The target is large ribosomal subunit protein uL24.

Target sequence: MRLKKNDNVLVIAGKDKGKTGKVRYAFPRTDRVLVEGVNMIKRHSRARGQAKQAGIIEREAPLHVSNLMLLCSKCNKPARIGSRELADGKSVRYCKSCNEVID

Starting nanobody (VHH) binder, numbered sequentially along the chain: QVQLVESGGGLVQPGGSLRLSCAASGFNIGDYYMNWVRQPPGKGLEWVSGIFVNTNFKTYADSVEGRFTIIRDNDKKMVYLQMTSLKTEDTAVYYCARYDIQRISSKYDHEGQGTQVTVSS

In silico complex, binder last:
Amino acid sequence: MRLKKNDNVLVIAGKDKGKTGKVRYAFPRTDRVLVEGVNMIKRHSRARGQAKQAGIIEREAPLHVSNLMLLCSKCNKPARIGSRELADGKSVRYCKSCNEVID
Amino acid sequence: QVQLVESGGGLVQPGGSLRLSCAASGFNIGDYYMNWVRQPPGKGLEWVSGIFVNTNFKTYADSVEGRFTIIRDNDKKMVYLQMTSLKTEDTAVYYCARYDIQRISSKYDHEGQGTQVTVSS
């Protein structure tokens, strides 16, 4: 999985197609992410922590990365992510459209 | 001051065509994700199409792909929606909307007043 926390993404498939958002969490084992304001669901909330009242709340549900493209902050467009190896053997991500490192 | 002004709506028969226009002023449309959204009678807003103006990257809702084309004209500060093979379910008020890529949020930061499209036999 090439998407990481804090990436900006465009939704390219599903009910939220056309929306953009920031990745809040990544789940590499299932190739899913939580994206701010995307894939919202209603859940029953127990009265814990901030416990003023229980009720129905909206929150993001995990979304498979196949529904998403990176929004490159360098060229401001949806782009594919590549990997390359630096001279010290470390791998970095880069935008295939503008060739800038995005890590 | 940022303004978006939609035009080109009207009454057409099923199978007909229309071209909607969005005139933008007060900003450089090349810096934005420009969108068409629509509100069918008695329903909420539905996203139709978007364009990353600088790169000409176009996006479409499944219900309109193959029938609608979003078009930019940077020199005239215009975005168009060319609609063909119109269906009765395309009846809606169509809005041009701007989305700031640098300020990711759940809302468009500006919308026009809308233009009515009615598809009826």

All structures and binding changes here come from a model's predictions, not from measurement.

Trial 1 makes the replacement T55E in the starting binder, the first baseline. T55 rests against target K77. Think of T55E as a large downgrade to predicted binding. The model finds no reliable pose, so contacts cannot explain why glutamate fares poorly beside a lysine it might have paired with.

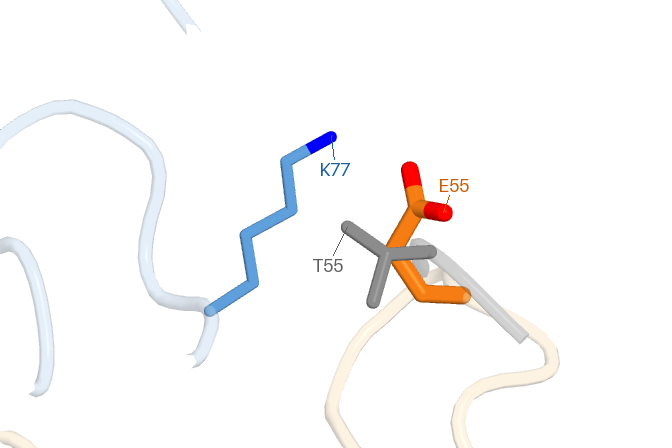
T55E beside target K77, with the old side chain gray, the new one orange and target residues blue. In every panel, a dashed line is a polar contact in that particular model; the description keeps to bonds found in a majority of the models.

Trial 2 combines Y33H, T55V, Y99F and I104L. Binder Y33 touches target L10 and T20 and hydrogen-bonds to the G18 backbone, while T55 meets target K77, Y99 hydrogen-bonds to target T20, and I104 covers target N8, T20 and G21. On assessment, the variant is predicted to underperform the baseline by far. It has no dependable placement. Altering both tyrosines may cost their hydrogen bonds, but no replacement is isolated.

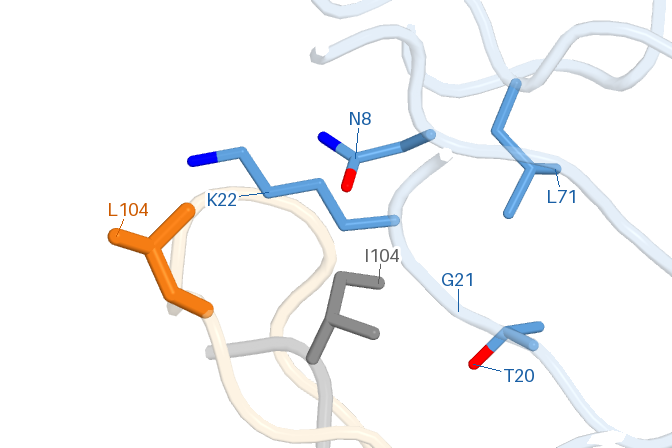
I104L with target N8, T20, G21, K22 and L71.

Trial 3 pairs T55P, at the contact with target K77, with I104P, over target N8, T20 and G21. The double mutant should bind less avidly than the baseline, according to the model. Its pose is uncertain. Proline restricts the backbone and removes an amide hydrogen, which could disturb either loop.

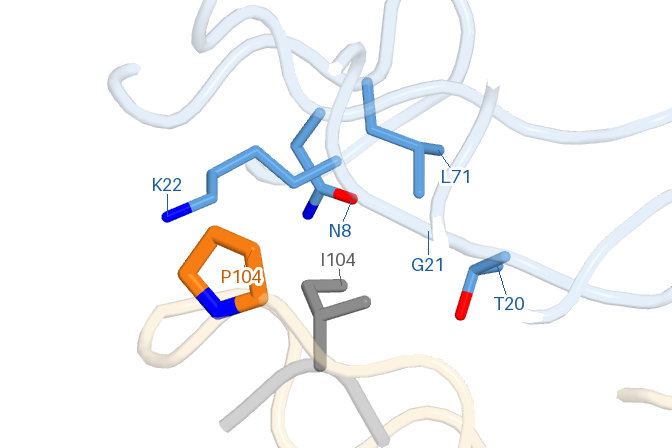
I104P with target N8, T20, G21, K22 and L71.

Trial 4 makes F52V and F57S. Binder F52 lies against target L10, L71 and P78, and F57 also meets that proline. Binding is evaluated for the pair, which hurts it badly in the prediction. No credible complex emerges. The smaller side chains probably leave this hydrophobic patch poorly covered.

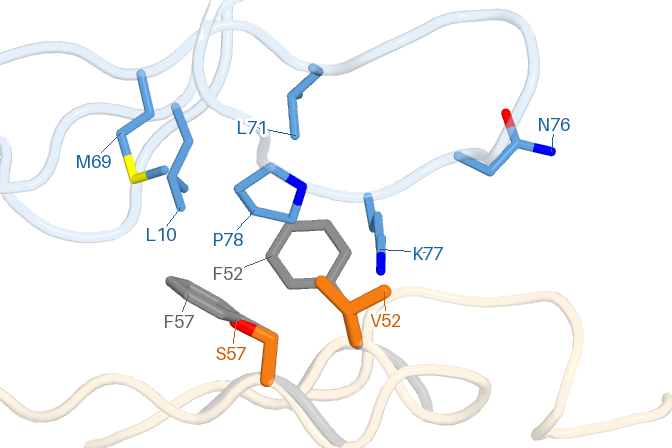
F52V and F57S laid onto the baseline pose, with target L10, M69, L71, N76, K77 and P78.

Trial 5 takes I104P alone, replacing the isoleucine over target N8, T20 and G21. Logged prediction: binder likely tighter than the baseline. P104 keeps only the contact with target N8, but binder S105 gains a backbone hydrogen bond to target T20. Proline may favor a loop shape that suits this strand, and T55P now looks like the liability in trial 3. I104P enters the baseline.

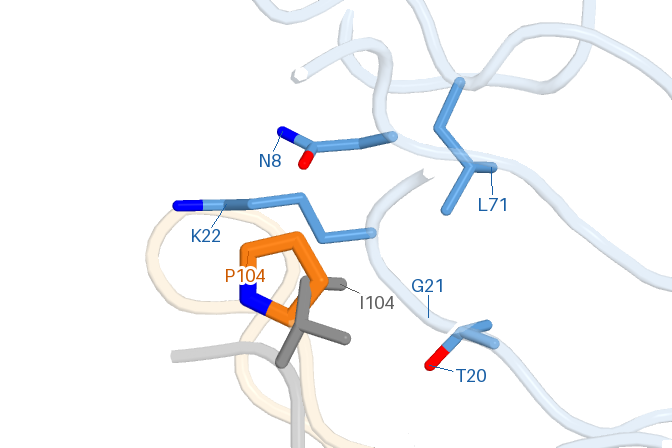
I104P among target N8, T20, G21, K22 and L71.

Trial 6 combines Y99N and S106G. In this baseline, binder Y99 only grazes target T20, and S106 sits against target G37. Introduced together, the replacements give a greatly improved predicted affinity. N99 still just brushes target T20, and G106 lightly meets target T20, E36 and G37. Elsewhere, binder Q102 gains a backbone hydrogen bond to target N8 and contact with target S73, P104 reaches target T20, and S105 loses its hydrogen bond. Smaller residues may let the CDR3 loop settle differently, though their shares cannot be separated. Both are carried forward.

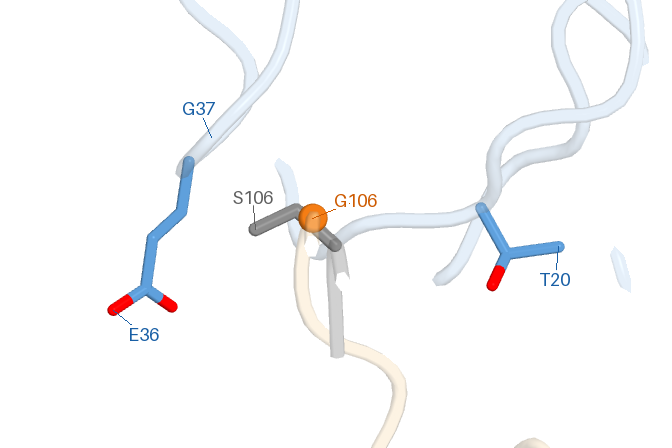
S106G with target T20, E36 and G37.

Trial 7 makes N35Y, F57W, I101P and S105N. Binder F57 contacts target P78 and I101 contacts target N76, while N35 skims target G18 and S105 skims target T20 and G21. Think of this set as an upgrade to predicted binding. W57 spans target L10, M69 and P78, and P101 makes a backbone hydrogen bond to target N8. Y35 has no consistent contact, and N105 hardly reaches target T20. Binder F52 adds target K77, and N99 now packs against and hydrogen-bonds to target T20. Broader hydrophobic coverage by tryptophan plausibly contributes, but the credit belongs to the set. All four join the baseline.

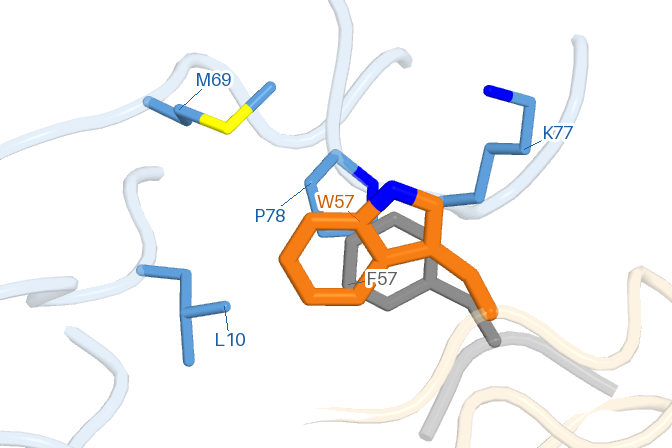
F57W with target L10, M69, K77 and P78.

Trial 8 makes T59D, N99S, P104S and N105S. Binder T59 grazes target K17, N99 bonds to target T20, P104 covers target N8, T20, G21 and K22, and N105 brushes target T20. Assessed in the model, the variant falls far below the baseline. D59 forms a salt bridge with target K17, but binder D62 loses its own. S99 and S104 hydrogen-bond to target T20, and S105 makes only glancing contacts. Position 104 gives up target N8 and K22, and binder Y33 stops packing against target G18. The new polar contacts apparently do not repay these losses.

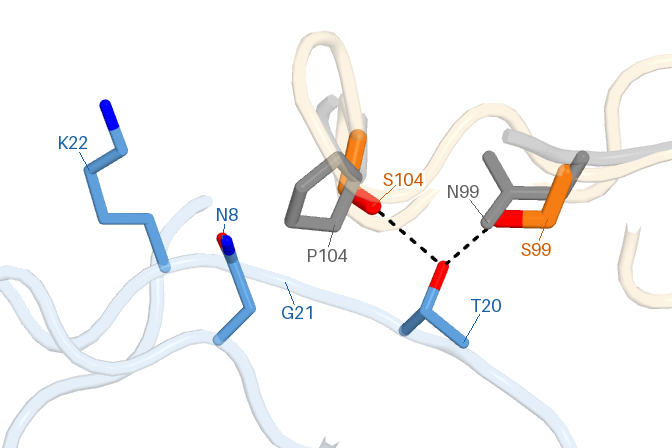
P104S and N99S with target N8, T20, G21 and K22.

Trial 9 isolates N105S, at a binder residue that scarcely meets target T20. This mutant is expected to bind far less avidly than the baseline. S105 skims target T20, G21, E36 and G37, while binder Y33 loses its packing against target L10 and G18 and its hydrogen bond to the G18 backbone. N105 may support the interface indirectly. Any such role seems specific to this baseline, since the starting binder seats Y33 with serine at 105.

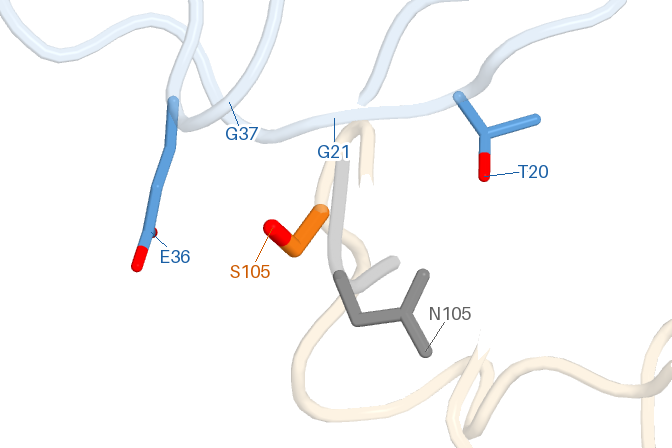
N105S with target T20, G21, E36 and G37.

Trial 10 pairs F52I with P101F. Binder F52 covers target L10, L71, K77 and P78, and the P101 backbone bonds to target N8. Evaluated together, the replacements sharply reduce computed binding. The model cannot place the binder with confidence. Loss of the flat ring at 52, extra bulk at 101, or both could be responsible.

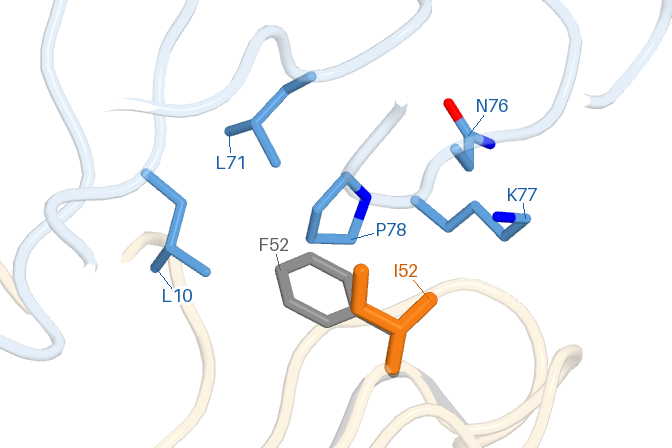
F52I laid onto the baseline pose, with target L10, L71, N76, K77 and P78.

Trial 11 restores a starting residue with G106S. Binder G106 now shares a backbone-to-backbone hydrogen bond with target T20. Logged prediction: binder likely much looser than the baseline. No settled pose results. The present loop probably needs glycine's small size or backbone freedom to approach the strand, which suggests that S106G contributes in trial 6.

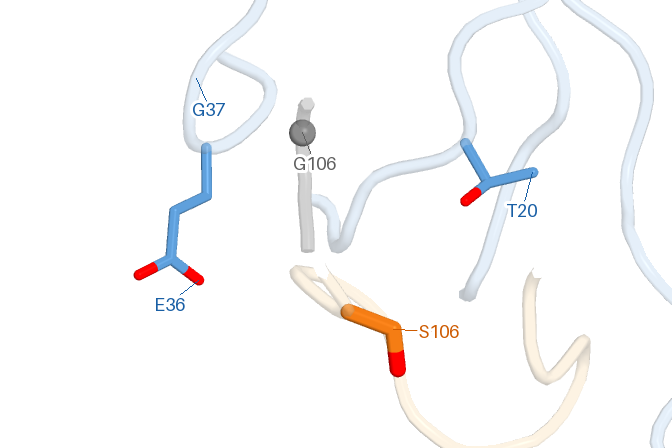
G106S laid onto the baseline pose, with target T20, E36 and G37.

Trial 12 applies F52Q to the ring lying against target L10, L71, K77 and P78. Introduced into the binder, it severely compromises modelled affinity. The binding geometry is unresolved. This single replacement shows that position 52 matters to the prediction, probably because a polar amide substitutes poorly for a ring among leucines and proline.

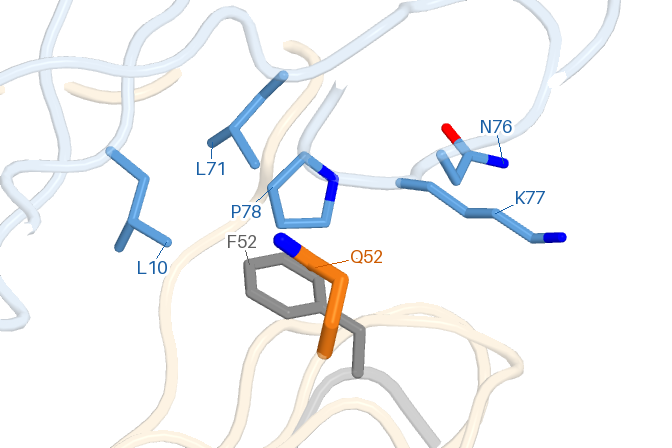
F52Q with target L10, L71, N76, K77 and P78.

Trial 13 combines N99F and N105D. Both binder asparagines face target T20, N99 with a hydrogen bond and packing, N105 with a faint touch. Think of the pair as a major downgrade to expected binding. There is no trustworthy pose to inspect. Phenylalanine cannot make a side-chain hydrogen bond like asparagine's, and aspartate adds charge at a sensitive position, so either could explain the drop.

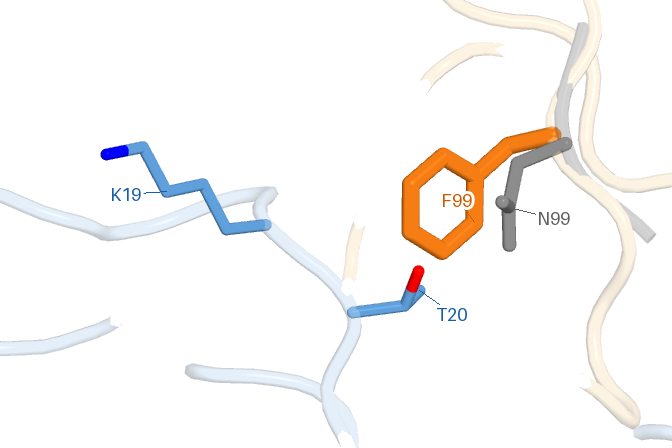
N99F laid onto the baseline pose, with target K19 and T20.

Trial 14 makes W57F, P104G, N105S and G106N. Binder W57 covers target L10, M69 and P78, and P104 covers target N8 and T20 through K22. Binder N105 grazes target T20, to whose backbone G106 bonds. On assessment, the variant trails the baseline by a wide predicted margin. Its placement is unreliable. N105S is costly alone, so the effects of a smaller ring, a looser loop and a side chain at 106 remain unseparated.

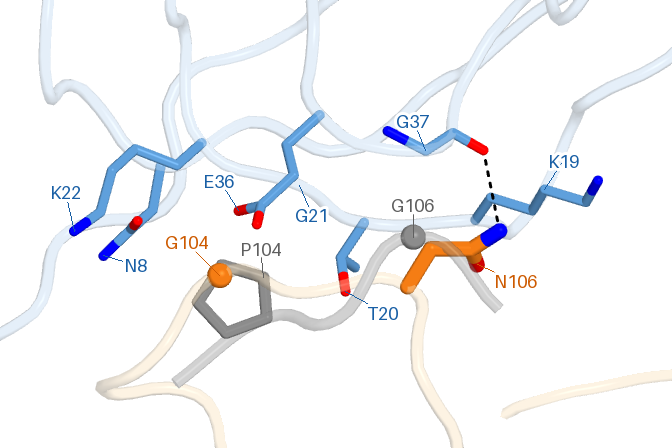
G106N and P104G with target N8, K19, T20, G21, K22, E36 and G37.

Trial 15 makes Y108E. Binder Y108 hydrogen-bonds to the backbone of target K17 and lies along target K19. The mutant is predicted to bind much less avidly than the baseline. No convincing complex forms in the model. Despite the nearby lysines, glutamate's charge seems unable to replace the reach and packing surface of tyrosine.

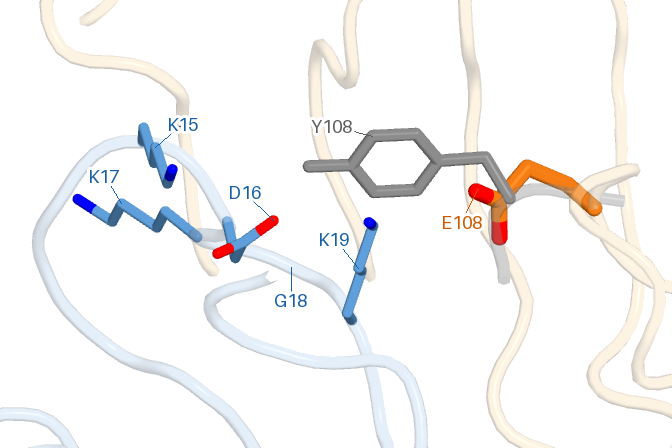
Y108E laid onto the baseline pose, with target K15, D16, K17, G18 and K19.

Trial 16 combines Q102R, P104I, G106Q and Y108F. Binder Q102 hydrogen-bonds to target N8, S73 and N76, and P104 rests on target N8 and T20 through K22. G106 bonds to target T20, and Y108 engages target K17 and K19. Binding is evaluated for the set, which greatly weakens it in the prediction. The pose is undetermined. Crowding at 106, a less constrained loop, and lost hydrogen bonds at 102 and 108 are all possible causes.

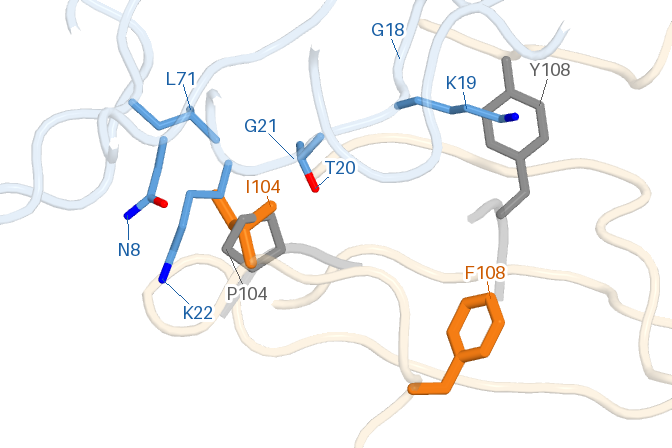
P104I and Y108F with target N8, G18, K19, T20, G21, K22 and L71.

The top-ranked design is that of trial 7, carrying N35Y, F57W, Y99N, I101P, I104P, S105N and S106G. Its interface is confidently modelled, and its predicted binding is far better than that of the start.

Final sequence: QVQLVESGGGLVQPGGSLRLSCAASGFNIGDYYMYWVRQPPGKGLEWVSGIFVNTNWKTYADSVEGRFTIIRDNDKKMVYLQMTSLKTEDTAVYYCARNDPQRPNGKYDHEGQGTQVTVSS

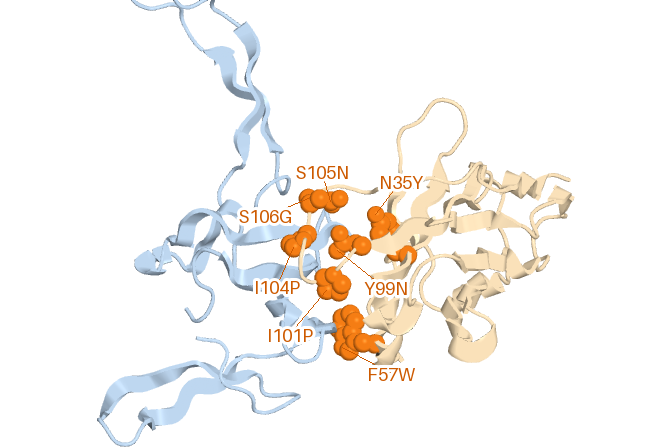
The final complex, with the target pale blue, the binder pale orange and side chains that differ from the start as orange spheres.

Against this target, the predictions favor aromatic cover for the patch at target L10, M69, L71 and P78, supplied by binder F52 and W57, with a small threonine at 55 against target K77. Along target K17 through T20, the favored design has tyrosines at binder 33 and 108, which both pack and hydrogen-bond to the target backbone. Binder W47, the Y60 backbone and the D62 salt bridge also hold target K17, though none is varied here.

In CDR3, the predictions favor a compact, constrained loop: proline at 104 over target N8 and T20 through K22, glycine at 106 against the target T20 backbone, and asparagine at 105 despite its slight contact. Binder N99, P101 and Q102 add hydrogen bonds to target T20, N8, S73 and N76, but are only changed in groups. The predictions disfavor smaller or polar residues at binder 52, serine at 105 or 106 in this loop, probably proline at 55, and glutamate at 55 or 108, even with a target lysine close by.